A phenylalanine on a loop of the target was the most distinctive residue of this site, an aromatic ring in a neighbourhood of glutamines, charged side chains and a short helix. The target was a DUF2141 domain-containing protein from Inhella, possibly just one domain of it, and the binder was an antibody Fv. Every structure here was modelled, and every change in binding reflects a computed judgement of the variant's interface, with nothing measured.

Target sequence: MTARTFPRTTATLALALALGALGVSSAQAARLELTVQGLQQAQGQLMLAVYDQPALWLRGKPLTAARIAVSATGAVTHVFEDLPEDAEIAVSAFHDTNGNGRLDSNAMGMPVEPYGFSQDAVGQFGPPKFEAARLKLIGTVKATLTLN

Starting design: VH: EVQLQESGPSLVKPSQTLSLTCSVTGDSISDDDWSWIRKFPGNKLEYMGYINDGGDTYYHPSLKSRISITRDTSKNQYYLQLNSVTTEDTATYYCASEDYFVWGAGTTVTVSS VL: DIVLTQSPATLSVTPGDSVSLSCRASQSVKMNLHWYQQKSHESPRLLIKYIDKRHSGIPSRFSGSGSGTDFTLSINSVETEDFGMYFCQQARSAPATFGGGTKLEIK

Here is the predicted structure of the unmutated complex.
Amino acid sequence: MTARTFPRTTATLALALALGALGVSSAQAARLELTVQGLQQAQGQLMLAVYDQPALWLRGKPLTAARIAVSATGAVTHVFEDLPEDAEIAVSAFHDTNGNGRLDSNAMGMPVEPYGFSQDAVGQFGPPKFEAARLKLIGTVKATLTLN
Amino acid sequence: EVQLQESGPSLVKPSQTLSLTCSVTGDSISDDDWSWIRKFPGNKLEYMGYINDGGDTYYHPSLKSRISITRDTSKNQYYLQLNSVTTEDTATYYCASEDYFVWGAGTTVTVSS
Amino acid sequence: DIVLTQSPATLSVTPGDSVSLSCRASQSVKMNLHWYQQKSHESPRLLIKYIDKRHSGIPSRFSGSGSGTDFTLSINSVETEDFGMYFCQQARSAPATFGGGTKLEIK
Repeated sequence: MTARTFPRTTATLALALALGALGVSSAQAARLELTVQGLQQAQGQLMLAVYDQPALWLRGKPLTAARIAVSATGAVTHVFEDLPEDAEIAVSAFHDTNGNGRLDSNAMGMPVEPYGFSQDAVGQFGPPKFEAARLKLIGTVKATLTLN
Repeated sequence: EVQLQESGPSLVKPSQTLSLTCSVTGDSISDDDWSWIRKFPGNKLEYMGYINDGGDTYYHPSLKSRISITRDTSKNQYYLQLNSVTTEDTATYYCASEDYFVWGAGTTVTVSS
Repeated sequence: DIVLTQSPATLSVTPGDSVSLSCRASQSVKMNLHWYQQKSHESPRLLIKYIDKRHSGIPSRFSGSGSGTDFTLSINSVETEDFGMYFCQQARSAPATFGGGTKLEIK
């Protein structure tokens, strides 16, 4: 029976080549051009995080992140390259004005540093859900969020 | 599986306080946000308020002066108090989980003299 | 308060028909639009959350679409168990508000 296991290498090699071609197709990268508005201080750093898993949203490891020195007030545009095509993602942003690398909050759990989410998402009490902030990545996506 | 059940009086006189209990099974009320919603005759739904996992509350502005939502984590229950009721408070009252989107069966309260 | 306007108020159909129910918001609710079904003598059941995310256990004939202020619940090939009331809800701006409902009834 081992001779009928499909190591019939010829057929397996053909399938492997087809899988390789499909892998190249699925590697089409999406791009997010994110504009963050509402920078009130020309100091510290802008902390960006892109999440692709709802279960990890704001609690776990993001898909990718960026730390951008803030040298002017107003707006900053950052581009995330090589994101998964057709993925649903959500973005968090905060302006780490004191440089401690974390989002400081008051006793009510409300952030005291400027922050924002994709879709300008808001929660009723606490941060918004991933689904409220989601973006669909098809080709190049341009998004804006405003810090509060 | 999270389940919610409302209990309380079906008839309340005007000017009295309406008191309802929501009994929760399948999860701890310390781990979610819990709301009260009512449905008036004529199918109008009103979101009344909620209590979060830390015990903080939100109330609909039109009810803020006479509503109270509280909890007892040892009984896994949370409560609605609505003071100074009128016939306009006649409705079916639902408790609900915010994270699971699960509603209780509802309890109909009539305010009538 | 954000007002949600549902149309039509009543929709009479034969099982097997495909239908669309409209919900319009007085201002943008972004992604925070949910759809509920309520049958007679039952509590509301979540169908669709966040515009187009089917809740667990909801048949694939239910779908949601739209953005910003204009939203649609679609039922592909209505079944006899689908008759009842349908409500949209926004949770973008406090207080959360509901639409007036669409009654789906047998022709």

Numbering runs sequentially along each chain and follows no antibody scheme. Binder residues carry VH or VL, and all others belong to the target.

At the start, VH Tyr50 lay against Gln124 and Phe125, VH Asn52 also met Phe125, and VH Asp99 formed a salt bridge with Lys129. VL Met31 and VL Tyr50 covered the region around Ala132, VL Asp52 and VL Lys53 sat by Arg134, and VL Arg92 hydrogen-bonded to the backbone of Gln119 and Asp120. Each trial was built on the best design so far, called the reference, and compared with it.

In trial 1, the VL K30H change was predicted to hurt binding badly. VL Lys30, in CDR-L1, had only grazed Gln119, and with histidine there the complex could not be modelled with confidence. So faint a contact did not explain so large a loss, though a long, positive side chain may have suited a position near the acidic Asp120.

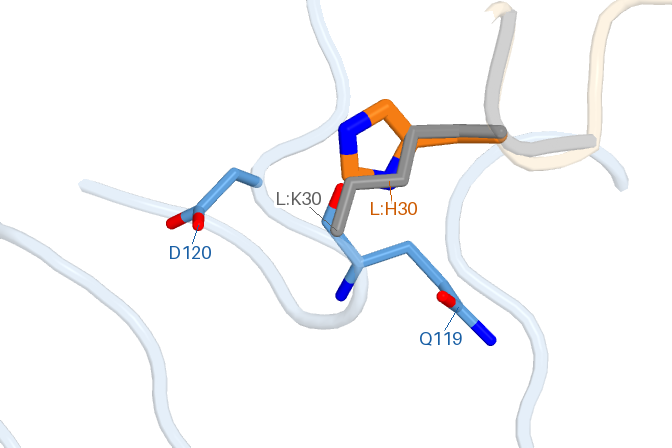
VL K30H overlaid on the reference pose near Gln119 and Asp120, with the old side chain in gray, the new one in orange and target residues in blue. The close-ups each come from a single predicted structure, whose polar contacts are dashed; the discussion ignores those that don't recur across predictions.

After VH Y50W, VL K53R and VL R92H in trial 2, the predicted affinity was far lower. The mutations enlarged the ring against Gln124 and Phe125, kept a positive charge beside Arg134, and shortened the side chain that had reached the backbone of Gln119 and Asp120. No reliable pose emerged, and the loss could not be assigned among the three.

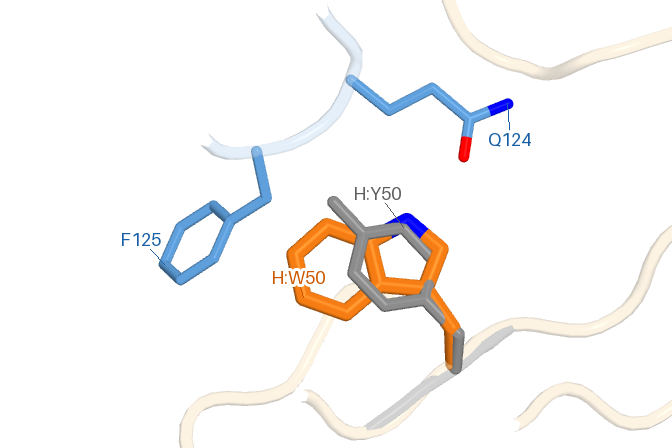
VH Y50W overlaid on the reference pose beside Gln124 and Phe125.

Following VL N32V and VL Y50H in trial 3, the binder was expected to hold the target much less tightly. VL Asn32 had just brushed Ala132, whereas VL Tyr50 had rested on Glu131 and Ala132 and made a backbone hydrogen bond with Arg134. The variant's placement was uncertain. A smaller, more polar ring may have covered the helix poorly, but the valine could also have contributed.

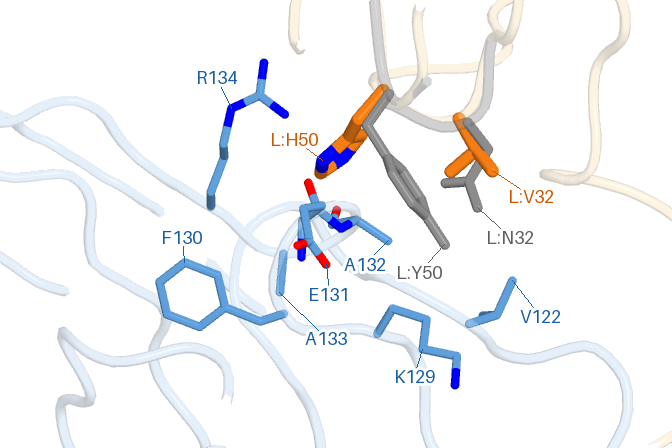
VL Y50H and VL N32V overlaid on the reference pose, with Val122 and the stretch from Lys129 to Arg134.

Introducing VL M31L in trial 4 raised the predicted affinity. Leucine packed against the same residues as methionine had, Gln119, Ala132 and Arg134, while the overall pose shifted. With no new partner to account for the gain, a plausible reading was that the branched, less flexible side chain fitted better against the alanine and the aliphatic stems of its neighbours. This variant became the reference.

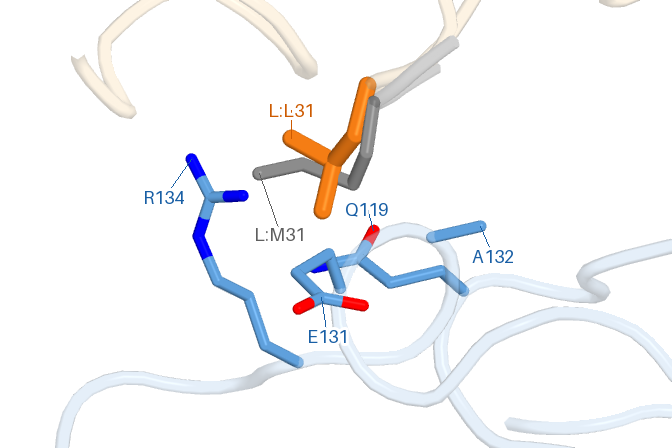
VL M31L among Gln119, Glu131, Ala132 and Arg134.

After VH N52M and VL R92W in trial 5, the model suggested much looser binding. In the reference, VH Asn52 only skimmed Phe125, and VL Arg92 hydrogen-bonded to the Asp120 backbone. The variant had no dependable pose. Added bulk by the phenylalanine, loss of the arginine's hydrogen bond, or both might have been responsible.

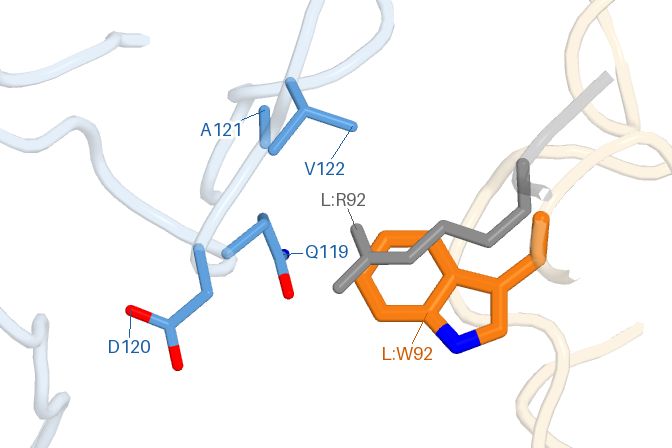
VL R92W beside Gln119, Asp120, Ala121 and Val122.

In trial 6, the variant with VH Y50L, N52S and Y58F had a tighter predicted grip than before. All three positions lay in CDR-H2, and the pose shifted. VH Leu50 kept the contact with Phe125 but gave up Gln124, and VH Ser52 sat against Phe125 more fully than the asparagine had. VH Phe58 picked up Gln124, where the tyrosine had made no lasting contact. Smaller side chains may have let the target's ring settle closer in a less polar setting, although no single mutation could be credited. All three were carried forward.

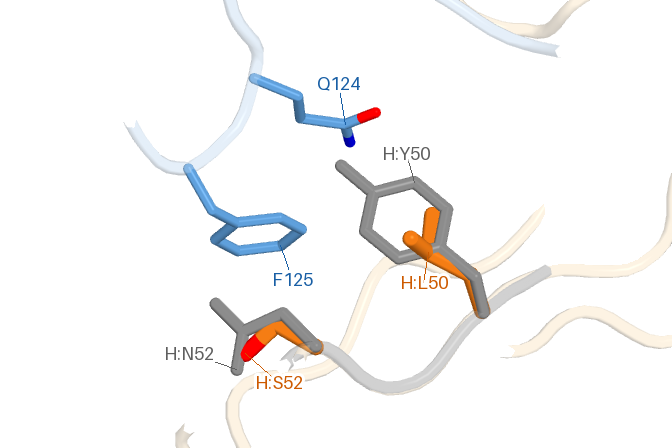
VH Y50L and VH N52S by Gln124 and Phe125, with the earlier binder overlaid on the new pose.

In trial 7, the VL L31K change was computed to weaken binding severely. Leucine had packed on Gln119, Ala132 and Arg134, and the lysine variant could not be placed confidently. Since both methionine and leucine had been accommodated, the likely problem was a positive charge in a spot suited to nonpolar packing, right beside Arg134.

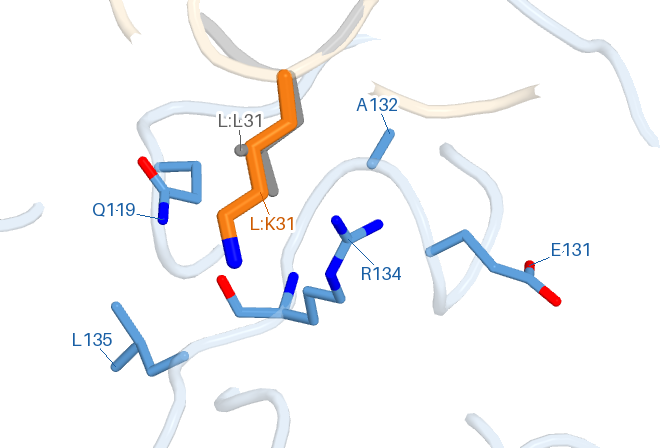
VL L31K overlaid on the reference pose among Gln119, Glu131, Ala132, Arg134 and Leu135.

After VH S52W in trial 8, the modelled affinity was much lower. Tryptophan still packed against Phe125, as serine had, but VH Phe58 lost its contact with Gln124. The indole probably took up room that the rest of CDR-H2 needed to approach the loop. Offering an aromatic partner to an aromatic target residue was no advantage here.

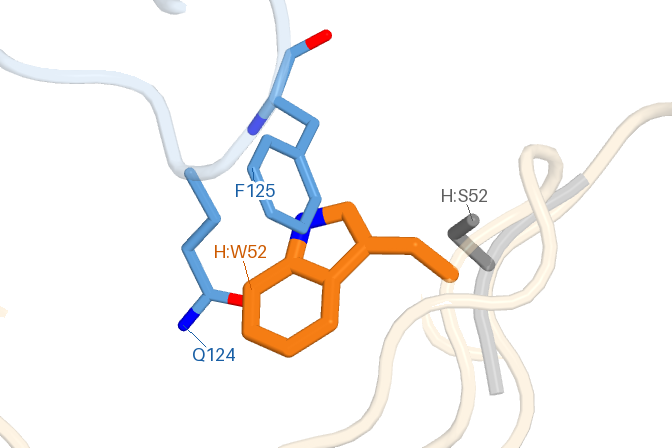
VH S52W beside Gln124 and Phe125.

Following VL H34L in trial 9, the binder was predicted to bind less tightly. The histidine had made only a glancing contact with Met1, at the very start of the target, and leucine made no consistent contact at all. These contacts offered little explanation. An effect on the antibody's own packing was possible.

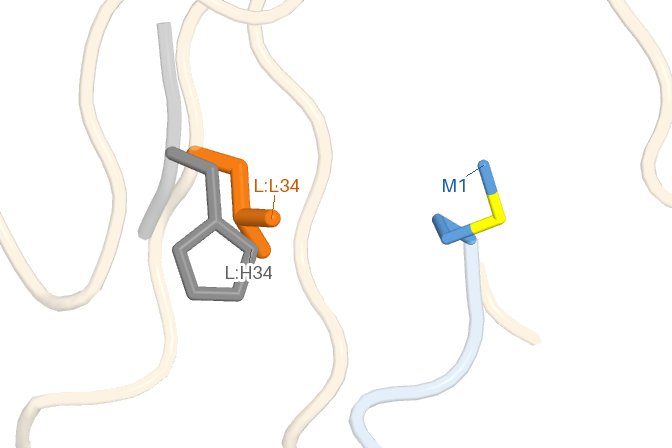
VL H34L with the target's Met1.

Introducing VL K53L and H55D in trial 10 increased the computed affinity. VL Lys53, in CDR-L2, had formed a salt bridge with Glu88, but had also held its positive charge close to Arg134. In a shifted pose, leucine gave up the bridge, kept the packing on Arg134 and added Glu131. Relief of repulsion and extra nonpolar contact may have outweighed the lost ion pair. VL position 55 had no steady contact with either side chain, though an indirect effect of its new charge could not be excluded. Both mutations entered the reference.

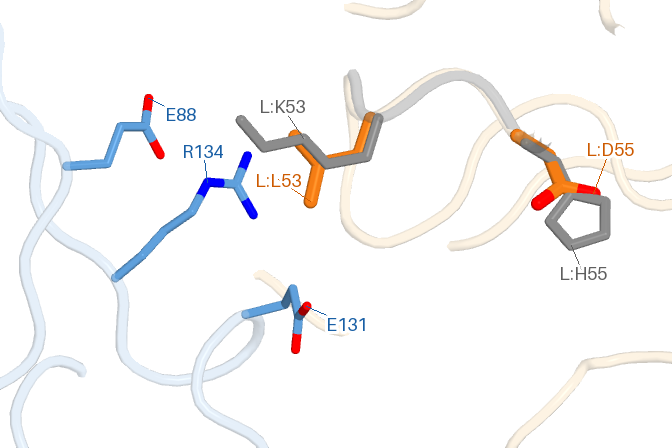
VL K53L and VL H55D, with Glu88, Glu131 and Arg134.

After VH L50G, S52R and D99G in trial 11, the binder was expected to bind far more loosely. The two glycines removed the leucine's packing on Phe125 and the aspartate's salt bridge with Lys129. VH Arg52 packed on Phe125 and gained a hydrogen bond to its backbone, but VH Asp56 lost Phe125 and VH Phe58 lost Gln124. One new hydrogen bond apparently could not make up for so much missing contact.

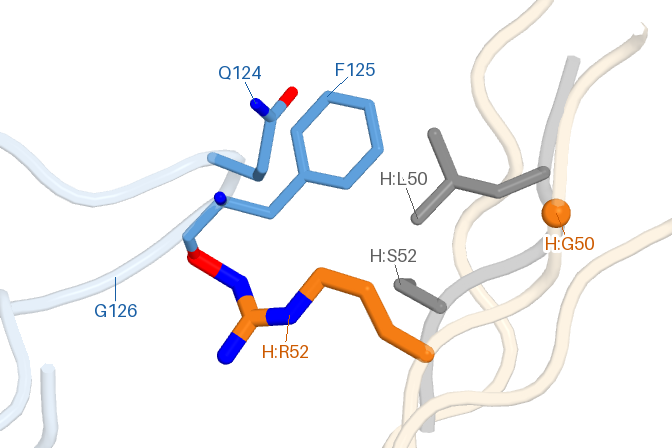
VH S52R and VH L50G near Gln124, Phe125 and Gly126.

In trial 12, the modelled grip of the variant with VH L50Y, VH F58Y and VL N32D was much looser than before. The pose moved, leaving VH Tyr50 only skirting Gln124 and Phe125, while VH Tyr58 lost the hold that phenylalanine had on both. VL Asp32 brushed Ala132, as asparagine had. Restoring the two tyrosines seemed to undo the CDR-H2 packing, consistent with trial 6, but the added negative charge was not tested separately.

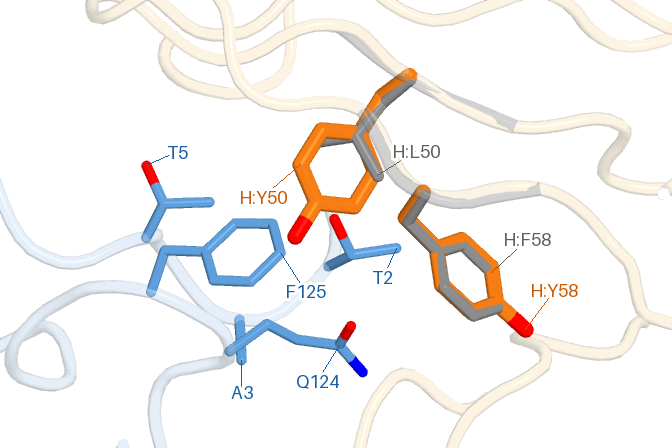
VH L50Y and VH F58Y with Gln124, Phe125, Thr2, Ala3 and Thr5, the earlier binder overlaid on the new pose.

In trial 13, the VL R92G change hurt predicted binding. Glycine lost the hydrogen bond from CDR-L3 to the Asp120 backbone. VL Lys30 took up a bond to that backbone instead, but VL Leu31 came away from Ala132. The arginine may therefore have helped seat the neighbouring loop as well as making its own contact.

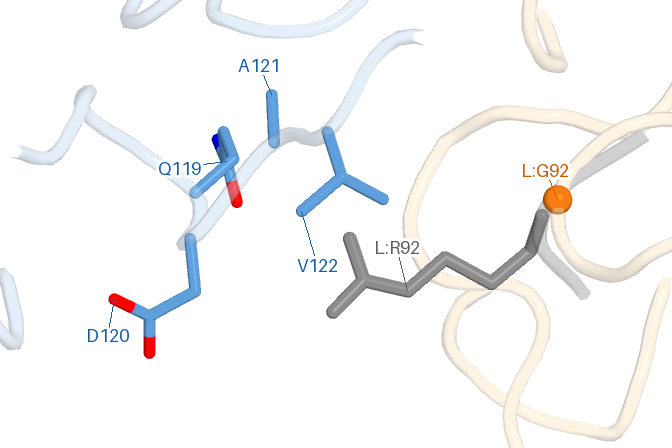
VL R92G beside the loop from Gln119 to Val122.

After VH F58Y, VL L31I and VL D55H in trial 14, the computed affinity was far lower. In an altered pose, VH Tyr58 kept Phe125 but lost Gln124. VL Ile31 retained the leucine's partners, VL His55 stayed clear of the target, and VL Lys30 gained a salt bridge with Asp120. Tyrosine at VH position 58 had again failed to engage Gln124, which cast suspicion on its hydroxyl, although either VL mutation could have shared the cost.

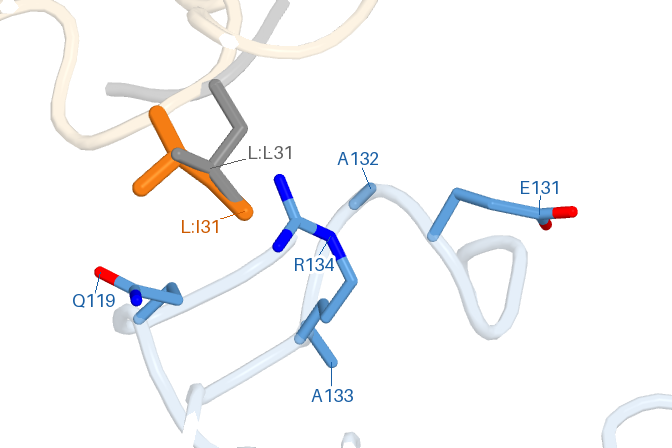
VL L31I among Gln119, Glu131, Ala132, Ala133 and Arg134.

Following VL Y50K and L53F in trial 15, the binder was predicted to hold on much less tightly. The tyrosine and leucine had together covered Glu131, Ala132 and Arg134, and no trustworthy pose was found without them. Lysine may have brought unwelcome charge back toward Arg134, or phenylalanine may have been too large. As in trial 3, VL Tyr50 was not replaced alone.

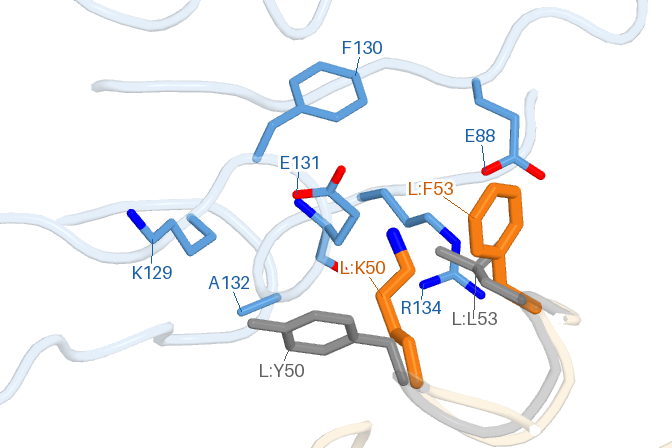
VL Y50K and VL L53F overlaid on the reference pose, with Glu88, Lys129 to Ala132, and Arg134.

Introducing VL K30T in trial 16 lowered the predicted affinity. The lysine by now lay against Gln119, which the shorter threonine scarcely reached, and VL Leu31 lost Ala132. Taken with the histidine of trial 1, this suggested that the position benefited from lysine's length, its charge or both.

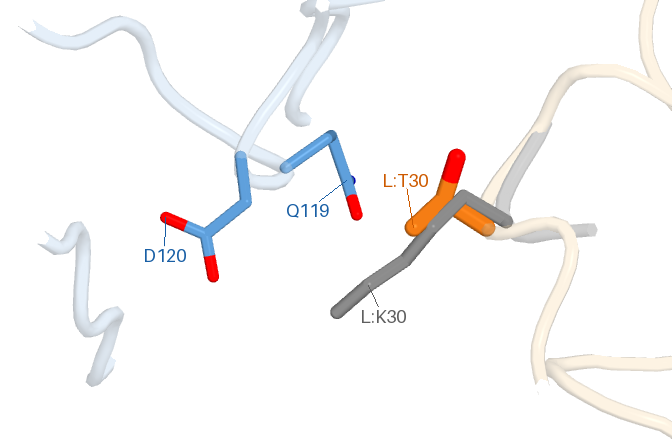
VL K30T near Gln119 and Asp120.

After VL R92E in trial 17, the model pointed to far looser binding. Glutamate could not donate the hydrogen bond to the Asp120 backbone and only grazed Val122. As with glycine, VL Lys30 bonded to that backbone and VL Leu31 lost Ala132. The larger penalty was consistent with repulsion from Asp120 on top of the missing bond.

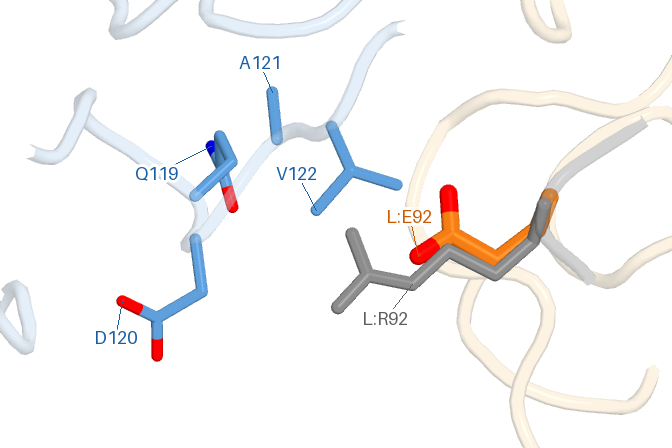
VL R92E beside Gln119, Asp120, Ala121 and Val122.

The best design overall was that of trial 10, carrying VH Y50L, N52S and Y58F with VL M31L, K53L and H55D. Its interface was modelled with confidence, and its predicted binding was far better than that of the starting design.

Final design: VH: EVQLQESGPSLVKPSQTLSLTCSVTGDSISDDDWSWIRKFPGNKLEYMGLISDGGDTFYHPSLKSRISITRDTSKNQYYLQLNSVTTEDTATYYCASEDYFVWGAGTTVTVSS VL: DIVLTQSPATLSVTPGDSVSLSCRASQSVKLNLHWYQQKSHESPRLLIKYIDLRDSGIPSRFSGSGSGTDFTLSINSVETEDFGMYFCQQARSAPATFGGGTKLEIK

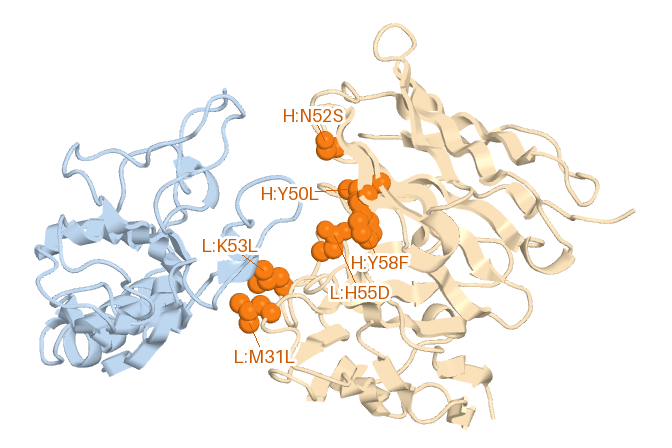
The whole final complex, with the target in pale blue, the binder in pale orange and the side chains that differ from the start as orange spheres.

Around Gln124 and Phe125, the predictions favored a close, largely nonpolar CDR-H2 surface, with VH Leu50, a small VH Ser52 and VH Phe58 working as a set and VH Asp56 alongside. Around Ala132 and Arg134, they favored leucine at VL positions 31 and 53, the latter tested together with VL Asp55. The best design also kept the ring of VL Tyr50 on the helix, and the salt bridges from VL Asp52 to Arg134 and VH Asp99 to Lys129, though none of these was tested alone. At Gln119 and Asp120, the preference was for long, positive side chains, VL Lys30 and especially the hydrogen-bonding VL Arg92. The predictions argued against bulk at VH position 52, positive charge near Arg134, negative charge facing Asp120 and replacing VL His34 with leucine, and less certainly against tyrosine at VH positions 50 and 58.